# Fitting a minibinder to an Arcella hydroxylase domain

This site sets greasy side chains beside acidic ones and exposed backbone, so a binder must cover the former without stranding polar groups that would otherwise bond to water. The target is an aspartyl/asparaginyl/proline hydroxylase domain-containing protein from Arcella intermedia.

Target sequence: MNTNCIVETISSSTTGNWKAIYLVKEGVRQKTTLFENTINFLSSFTYQSTKLITDCSIGYAYFSTIEPKTHILPHCGPCNLKLRVHLPISLPQDEQACWISVGNERKNWKEGELLVFDDSFVHEVKNDSSEERVVLVFDIWHPDLLQSEIGHLQQFPL

Starting binder, 89 residues: MKEINTLEEFQELVNSFYEELEEAAEEDDDDDDDDEPTVEFVPIEEEDGLGIIGKQSFKKNGERHKRMELIHVKDKEEFEKMKEYLESL

Predicted complex (target, then binder):
Amino acid sequence: MNTNCIVETISSSTTGNWKAIYLVKEGVRQKTTLFENTINFLSSFTYQSTKLITDCSIGYAYFSTIEPKTHILPHCGPCNLKLRVHLPISLPQDEQACWISVGNERKNWKEGELLVFDDSFVHEVKNDSSEERVVLVFDIWHPDLLQSEIGHLQQFPL
Amino acid sequence: MKEINTLEEFQELVNSFYEELEEAAEEDDDDDDDDEPTVEFVPIEEEDGLGIIGKQSFKKNGERHKRMELIHVKDKEEFEKMKEYLESL
């Protein structure tokens, strides 16, 4: 863990310990001198001059740490306008003990493999392992959106 | 992305937004003017398509809940009926 980062504790609808280091909040890059390469990588995802991740006005990008025995209770995100991507950074050795359920489908993170889901569906996360689980979370404008719709949505804060 | 192509389907969506606000009001015993619930529907008419953004915000059990959905509409005639319906609200 880099102790020079601002670490935020996320407590809503959670038992245990869920922490985040934000890189982007609602399309606004956070003030940090760390993780510049990661931010630059995320900002390279463009379509017709639109930055699909870093300028997603309804989305976030952050490192998400879930401590052992943490349970993020069933919930849904506020909109159907984005997809959420998890890129594993550090996974417990017992991969079966840490899972996400989206709708009626349970999945485990696997090293080297992105996990993509629509967080407007009910989802739940649990870390039943003895180790931390760290993923890079980033949101991307939903691929079904029209460019005109993205233009309007960027004027509509949540 | 959800596609809604009849006025009846759209009315059901609109009703679902208002029903959530009504249920939250019945469960929350706080009557704080700063927590006023909101519902907004904005039609989008552009050359590349027709859509409607629905947005709501309300408080339930001390927590702010927000919902934003975009729907696509392919039938222009029904889209005009949806706009007229929204104006009637």

All structures and binding effects here are computed, not measured. Each round edits the baseline, the best design so far, and is judged against it. Edited residues always belong to the binder.

## The strands and the target's tail

### Round 1

Problem: Are serine in place of Ile44, phenylalanine in place of Arg67 and isoleucine in place of Met68 predicted to enhance binding?

Solution: No, they are predicted to reduce it. In the baseline, Ile44 on strand 1 rests against target His152. On strand 3, Arg67 grazes target Pro78, while Met68 pairs backbones with target Pro78 and Asn80 and contacts Leu81 and Leu158. The variant cannot be placed reliably, so lost nonpolar packing is only a possible cause.

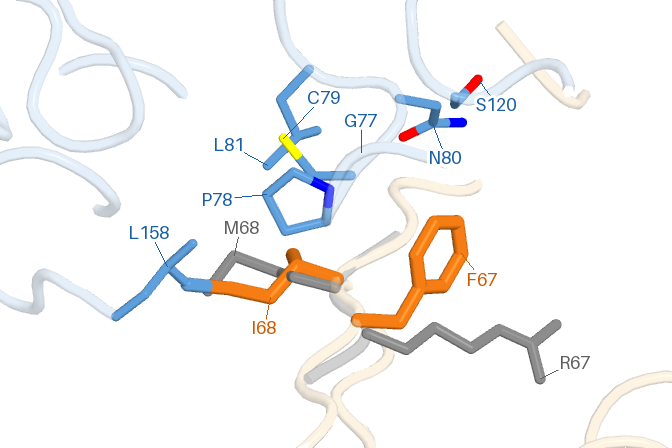
Isoleucine in place of Met68 and phenylalanine in place of Arg67 near target Pro78 and Leu81, with old side chains gray, new ones orange and target residues blue. Only one of the repeated predictions is pictured each time, with dashes for its possible hydrogen bonds; the description keeps to bonds found in a majority of the models.

### Round 2

Problem: What verdict would you give leucine in place of Glu40, methionine in place of Lys55 and tyrosine in place of His72?

Solution: Unfavourable; predicted binding falls sharply, with no dependable pose. Glu40 originally lies against target Phe156, Lys55 on strand 2 hydrogen-bonds to target Pro157's backbone, and His72 bonds to target Glu149. Methionine cannot replace lysine's hydrogen bond, which may contribute.

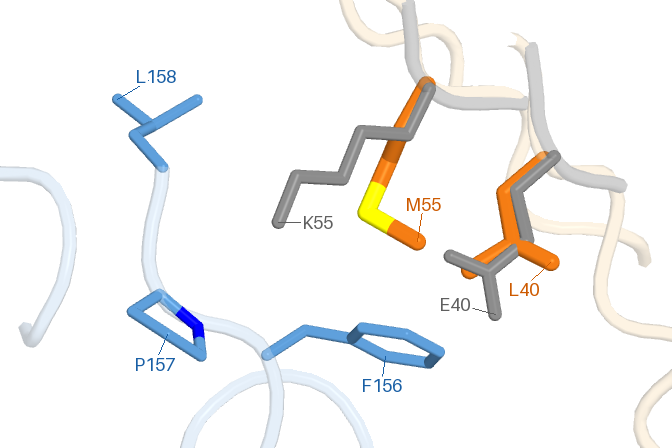
Methionine in place of Lys55 and leucine in place of Glu40, overlaid on the baseline pose near target Phe156 and Pro157.

## Along the target's helix

### Round 3

Problem: Is binding predicted to be better with alanine in place of Met1 and arginine in place of Leu70?

Solution: No, about the same. Met1 covers target His142, Asp144 and Leu145, whereas alanine hardly reaches the surface. Arg70 keeps leucine's contacts, adding a salt bridge to target Glu149 and a bond to Asp144's backbone. Gains and losses may cancel.

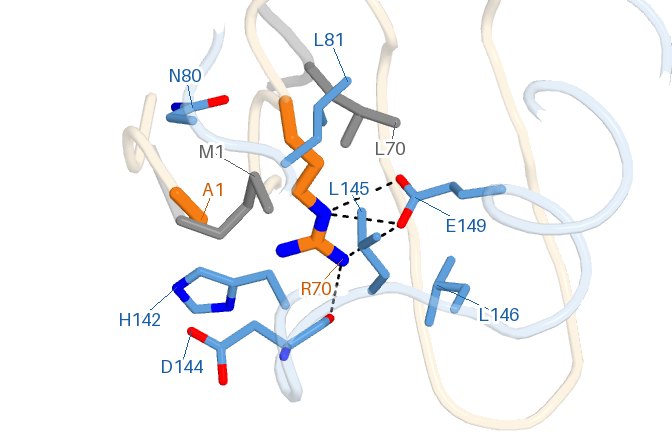
Arginine in place of Leu70 and alanine in place of Met1 near target Asp144 and Glu149.

### Round 4

Problem: Might lysine in place of Ile44, lysine in place of Glu46 and phenylalanine in place of Ile53 be expected to weaken binding?

Solution: No; predicted binding is similar. Lys44 trades packing on target His152 for a salt bridge to Glu149, and Lys46 lacks glutamate's bond to His152. Phe53 keeps target Leu153 but swaps Phe156 for Glu149 and His152, suggesting an even exchange overall.

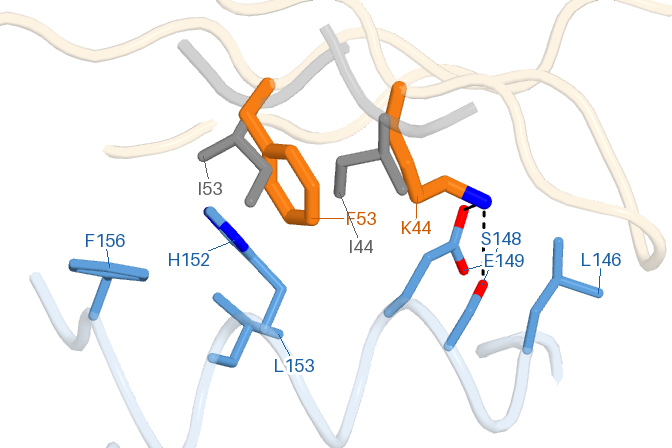
Phenylalanine in place of Ile53 and lysine in place of Ile44 near target Glu149 and His152.

## Strand 3 and its neighbours

### Round 5

Problem: Is predicted binding lost with methionine in place of Glu63 and lysine in place of Arg67?

Solution: Yes, it declines, and the pose becomes uncertain. The original residues only brush target Ser12 and Pro78, respectively, so their contacts do not explain the drop.

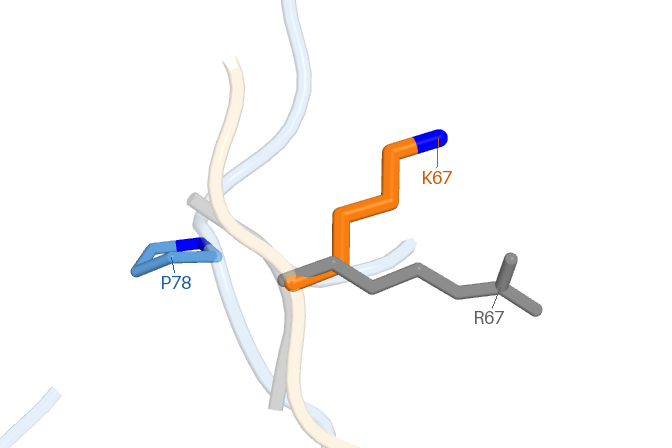
Lysine in place of Arg67 near target Pro78.

### Round 6

Problem: Are arginine in place of Lys66, phenylalanine in place of Glu69 and lysine in place of Leu70 predicted to enhance binding?

Solution: No, predicted binding is essentially unaltered. Arg66 loses lysine's bond to target Leu158's backbone, and position 69 shifts from target Asn80 to Ile6. Lys70 adds a salt bridge to target Glu149, but as in round 3, a positive charge here comes with no net gain.

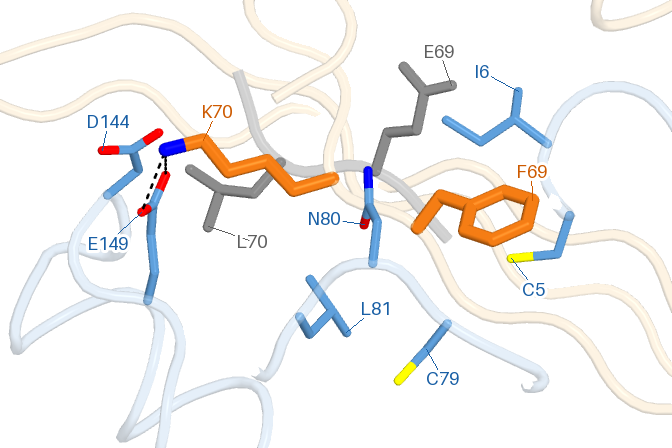
Lysine in place of Leu70 and phenylalanine in place of Glu69 near target Glu149 and Ile6.

### Round 7

Problem: What verdict would you give phenylalanine in place of Glu69 and arginine in place of His72?

Solution: Favourable; predicted binding goes up, and both edits enter the baseline. Histidine's hydrogen bond to target Glu149 becomes a salt bridge, and the longer arginine also reaches target Asp144's backbone. Phe69 adds target Cys79 to the existing Asn80 contact. Arginine plausibly suits this acidic patch, though neither edit is tested alone.

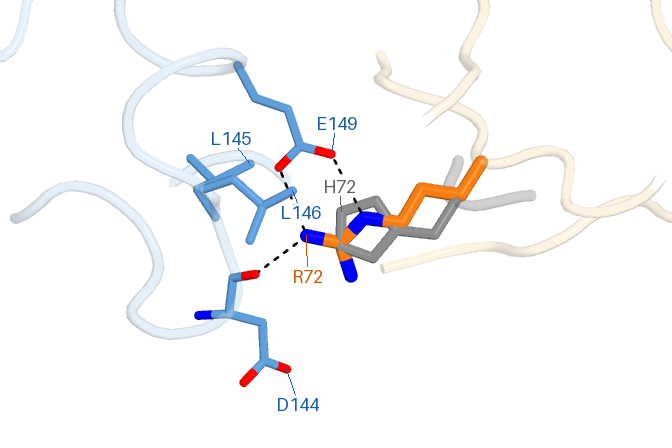
Arginine in place of His72 near target Asp144 and Glu149.

## The binder's helix and sheet

### Round 8

Problem: Is binding predicted to be better with isoleucine in place of Phe17 and arginine in place of Lys55?

Solution: Yes, better, and both are carried forward. Position 17, in helix 1, has no lasting target contact either way. Arg55 retains the bond to target Pro157's backbone and adds packing on Phe156. Its flat, charged tip suits both jobs, although an indirect effect of Ile17 remains possible.

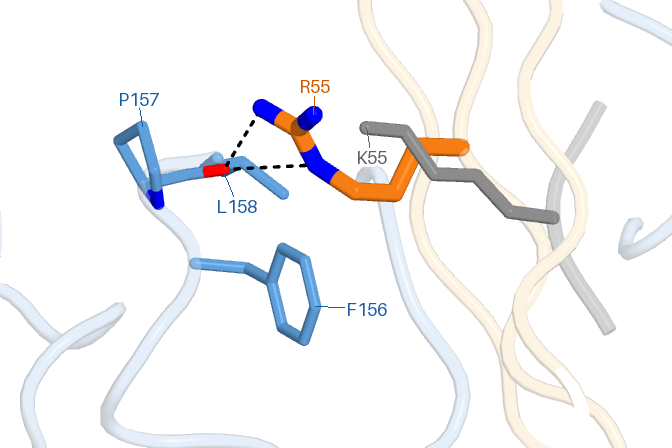
Arginine in place of Lys55 near target Phe156 and Pro157.

### Round 9

Problem: Might aspartate in place of Glu27, arginine in place of Phe69 and histidine in place of Arg72 be expected to weaken binding?

Solution: Yes, much poorer binding is expected. Position 27 stays off the interface. Phe69, by now resting on target Ile6, gives way to an arginine that only skims Asn80 and Leu81. His72 still bonds to target Glu149 but loses the salt bridge and the link to Asp144, consistent with round 7.

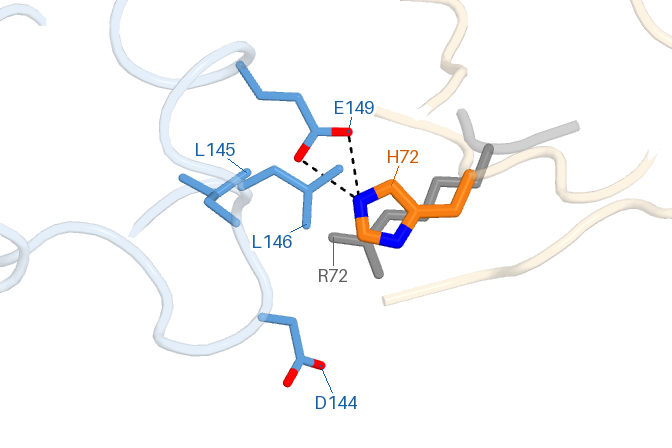
Histidine in place of Arg72 near target Asp144 and Glu149.

### Round 10

Problem: Is predicted binding lost with phenylalanine in place of Leu13, asparagine in place of Pro43 and histidine in place of Arg67?

Solution: No, it is gained, and all three join the baseline. Position 13 remains off the interface, Asn43 just brushes target His152, and His67 gives up the bonds Arg67 makes in the baseline to target Ile6 and Thr9. Contacts do not explain the gain. Removing proline may steady strand 1 by restoring a backbone NH.

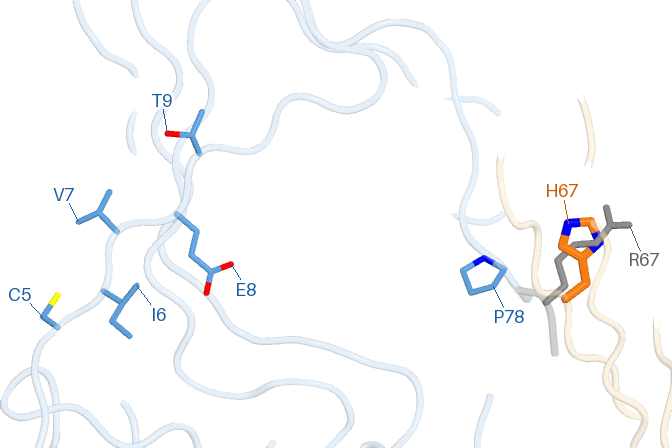
Histidine in place of Arg67 near target Ile6, Thr9 and Pro78.

## Strands 1 and 2 and their connecting loop

### Round 11

Problem: Are tyrosine in place of Asp48, glutamate in place of Ile53 and tyrosine in place of Arg55 predicted to enhance binding?

Solution: No, predicted binding drops steeply, and no trustworthy pose emerges. The edits remove loop residue Asp48, which bonds to target Ser148, and Arg55, which holds the target's tail. They also put a charge where Ile53 covers target His152, Leu153 and Phe156, probably a costly place to bury one.

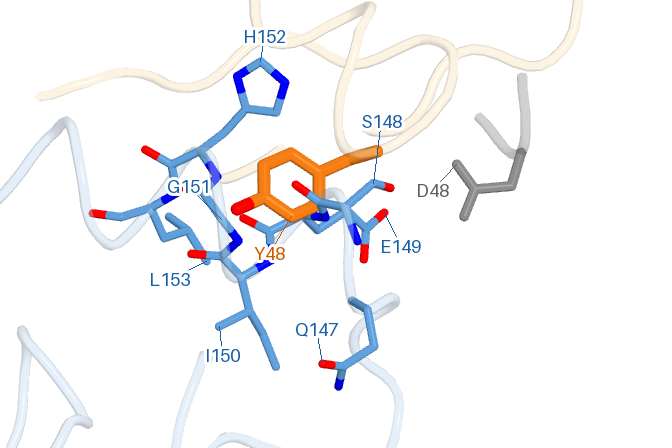
Tyrosine in place of Asp48, overlaid on the baseline pose near target Ser148 and His152.

### Round 12

Problem: What verdict would you give leucine in place of Ile44 and proline in place of Asp48?

Solution: Unfavourable; predicted binding goes far down. Leu44 keeps target His152 but loses Glu149. Pro48 lies against target Leu146 and cannot make aspartate's bond to Ser148. Its rigid ring may also distort the loop.

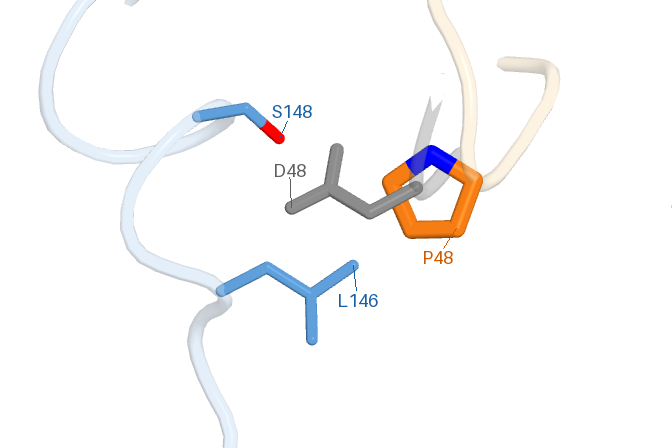
Proline in place of Asp48 near target Leu146 and Ser148.

### Round 13

Problem: Is binding predicted to be better with tyrosine in place of Glu40 and leucine in place of Val42?

Solution: No, worse. Tyr40 packs against target Phe156, which glutamate only grazes in this baseline, and Leu42 keeps valine's contact with that ring. The contacts offer no clear cause, though valine generally suits a strand better than leucine.

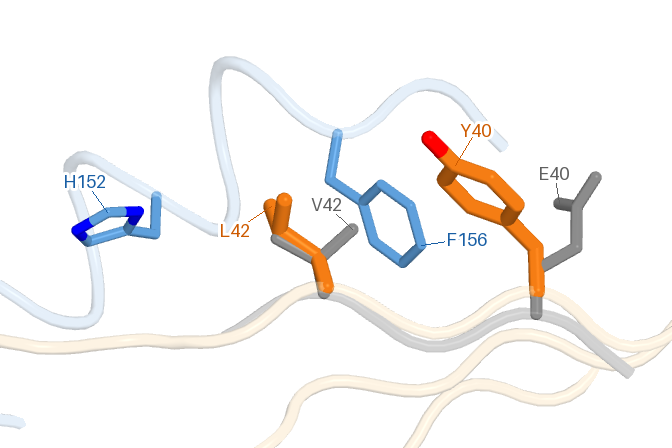
Leucine in place of Val42 and tyrosine in place of Glu40 near target Phe156.

## Across the sheet

### Round 14

Problem: Might proline in place of Asn43 and isoleucine in place of Met68 be expected to weaken binding?

Solution: Yes, poorer binding is expected. Pro43 loses a faint contact with target His152. Ile68 keeps the backbone pairing with target Pro78, leaves Pro157, and reaches Ile58, Cys79 and Leu153. Despite this wider contact, branched isoleucine may fit less comfortably than flexible methionine, or proline may disturb strand 1.

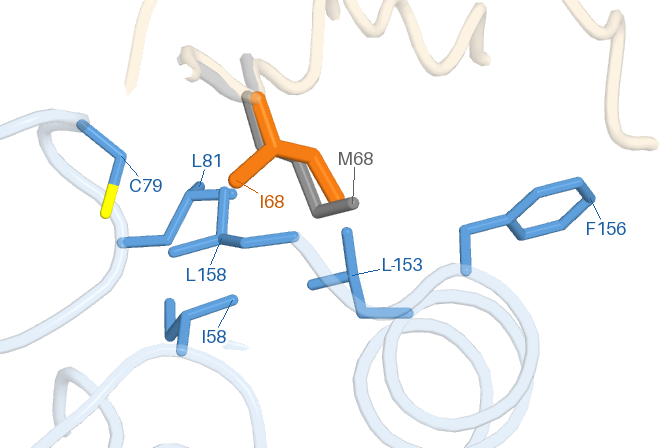
Isoleucine in place of Met68 near target Ile58, Leu81 and Leu153, with the baseline overlaid on the new pose.

### Round 15

Problem: Is predicted binding lost with glutamate in place of Arg55, phenylalanine in place of Leu70 and threonine in place of Arg72?

Solution: Yes, it declines severely, leaving no credible pose. Glutamate cannot donate Arg55's hydrogen bond, and threonine cannot form the salt bridges Arg72 now makes with target Asp144 and Glu149. Phenylalanine may also crowd Leu70's seat against target Leu81 and Glu149.

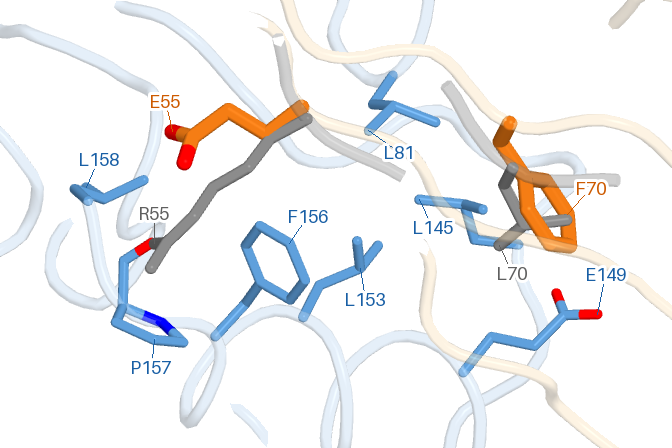
Phenylalanine in place of Leu70 and glutamate in place of Arg55 near target Leu81, Glu149 and Pro157.

### Round 16

Problem: Are glutamine in place of Glu46 and tyrosine in place of His67 predicted to enhance binding?

Solution: No, they are predicted to reduce it. Gln46 preserves glutamate's contacts with target Ser148 and His152, hydrogen bond included, and Tyr67 sits more firmly on target Pro78 than histidine. These contacts leave the decline unexplained.

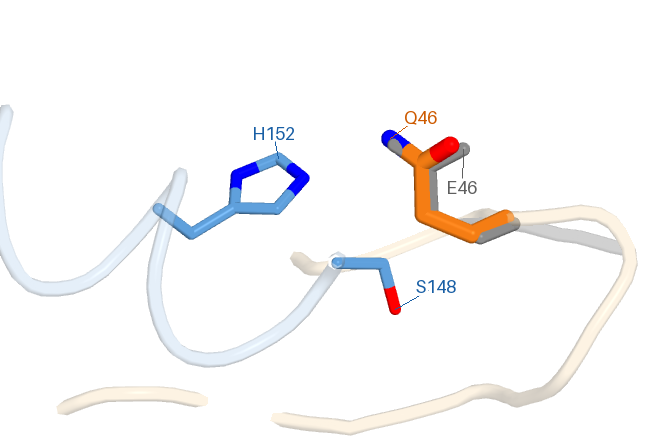
Glutamine in place of Glu46 near target Ser148 and His152, with the baseline overlaid on the new pose.

### Round 17

Problem: What verdict would you give glutamine in place of Arg55 and asparagine in place of Glu63?

Solution: Unfavourable; predicted binding falls a long way. Gln55 retains target Phe156 and the bond to Pro157, and adds Leu158. Asn63 loses a glancing contact with target Ser12, while binder Met68 slips off target Leu81. With the hydrogen bond intact, losing the positive charge at 55 is a plausible but unproven cause.

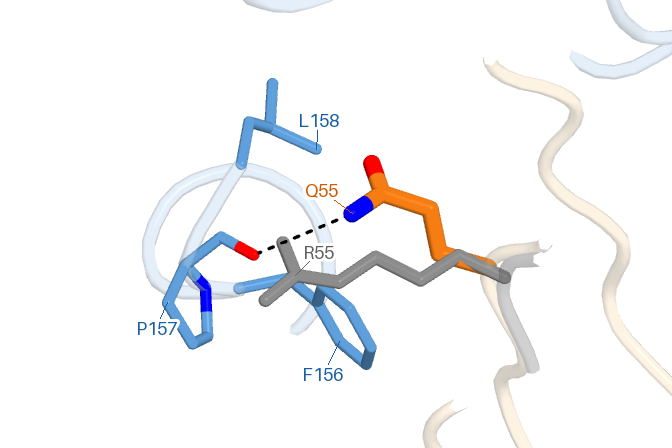
Glutamine in place of Arg55 near target Phe156, Pro157 and Leu158.

## What the target wants

The best design comes from round 10 and carries Phe13, Ile17, Asn43, Arg55, His67, Phe69 and Arg72. Its modelled interface is confident, and it is predicted to bind far better than the start.

Final sequence: MKEINTLEEFQEFVNSIYEELEEAAEEDDDDDDDDEPTVEFVNIEEEDGLGIIGRQSFKKNGERHKHMFLIRVKDKEEFEKMKEYLESL

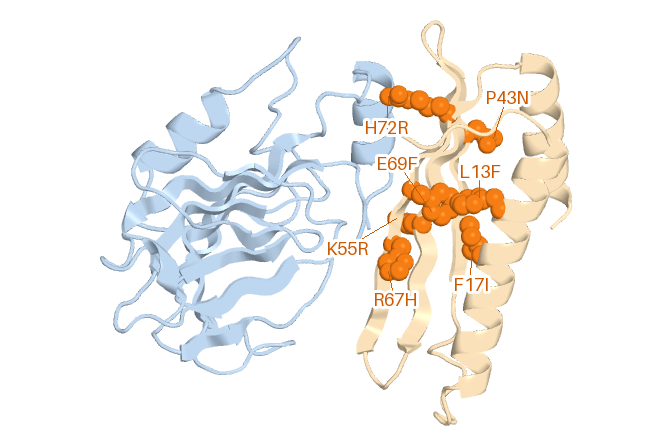
The final complex, with the target pale blue, the binder pale orange and side chains that differ from the start as orange spheres.

Because the edits come in groups, individual preferences are inferences. The predictions favor arginine at binder position 72, bridging target Asp144 and Glu149, and at 55, lying on target Phe156 and bonding to Pro157's backbone.

They also favor a nonpolar centre of binder Val42, Ile44, Ile53, Met68 and Leu70 over target Leu81, His152, Leu153 and Phe156, with Met68 pairing its backbone with target Pro78. At the rim, binder Met1 covers target His142 and Leu145, while Glu46 and Asp48 accept hydrogen bonds from target His152 and Ser148.

The predictions argue against removing the positive charge at binder position 55 or 72, placing an acid at 53, introducing proline at 43 or 48, and adding bulk at 40 and 42 merely to increase contact.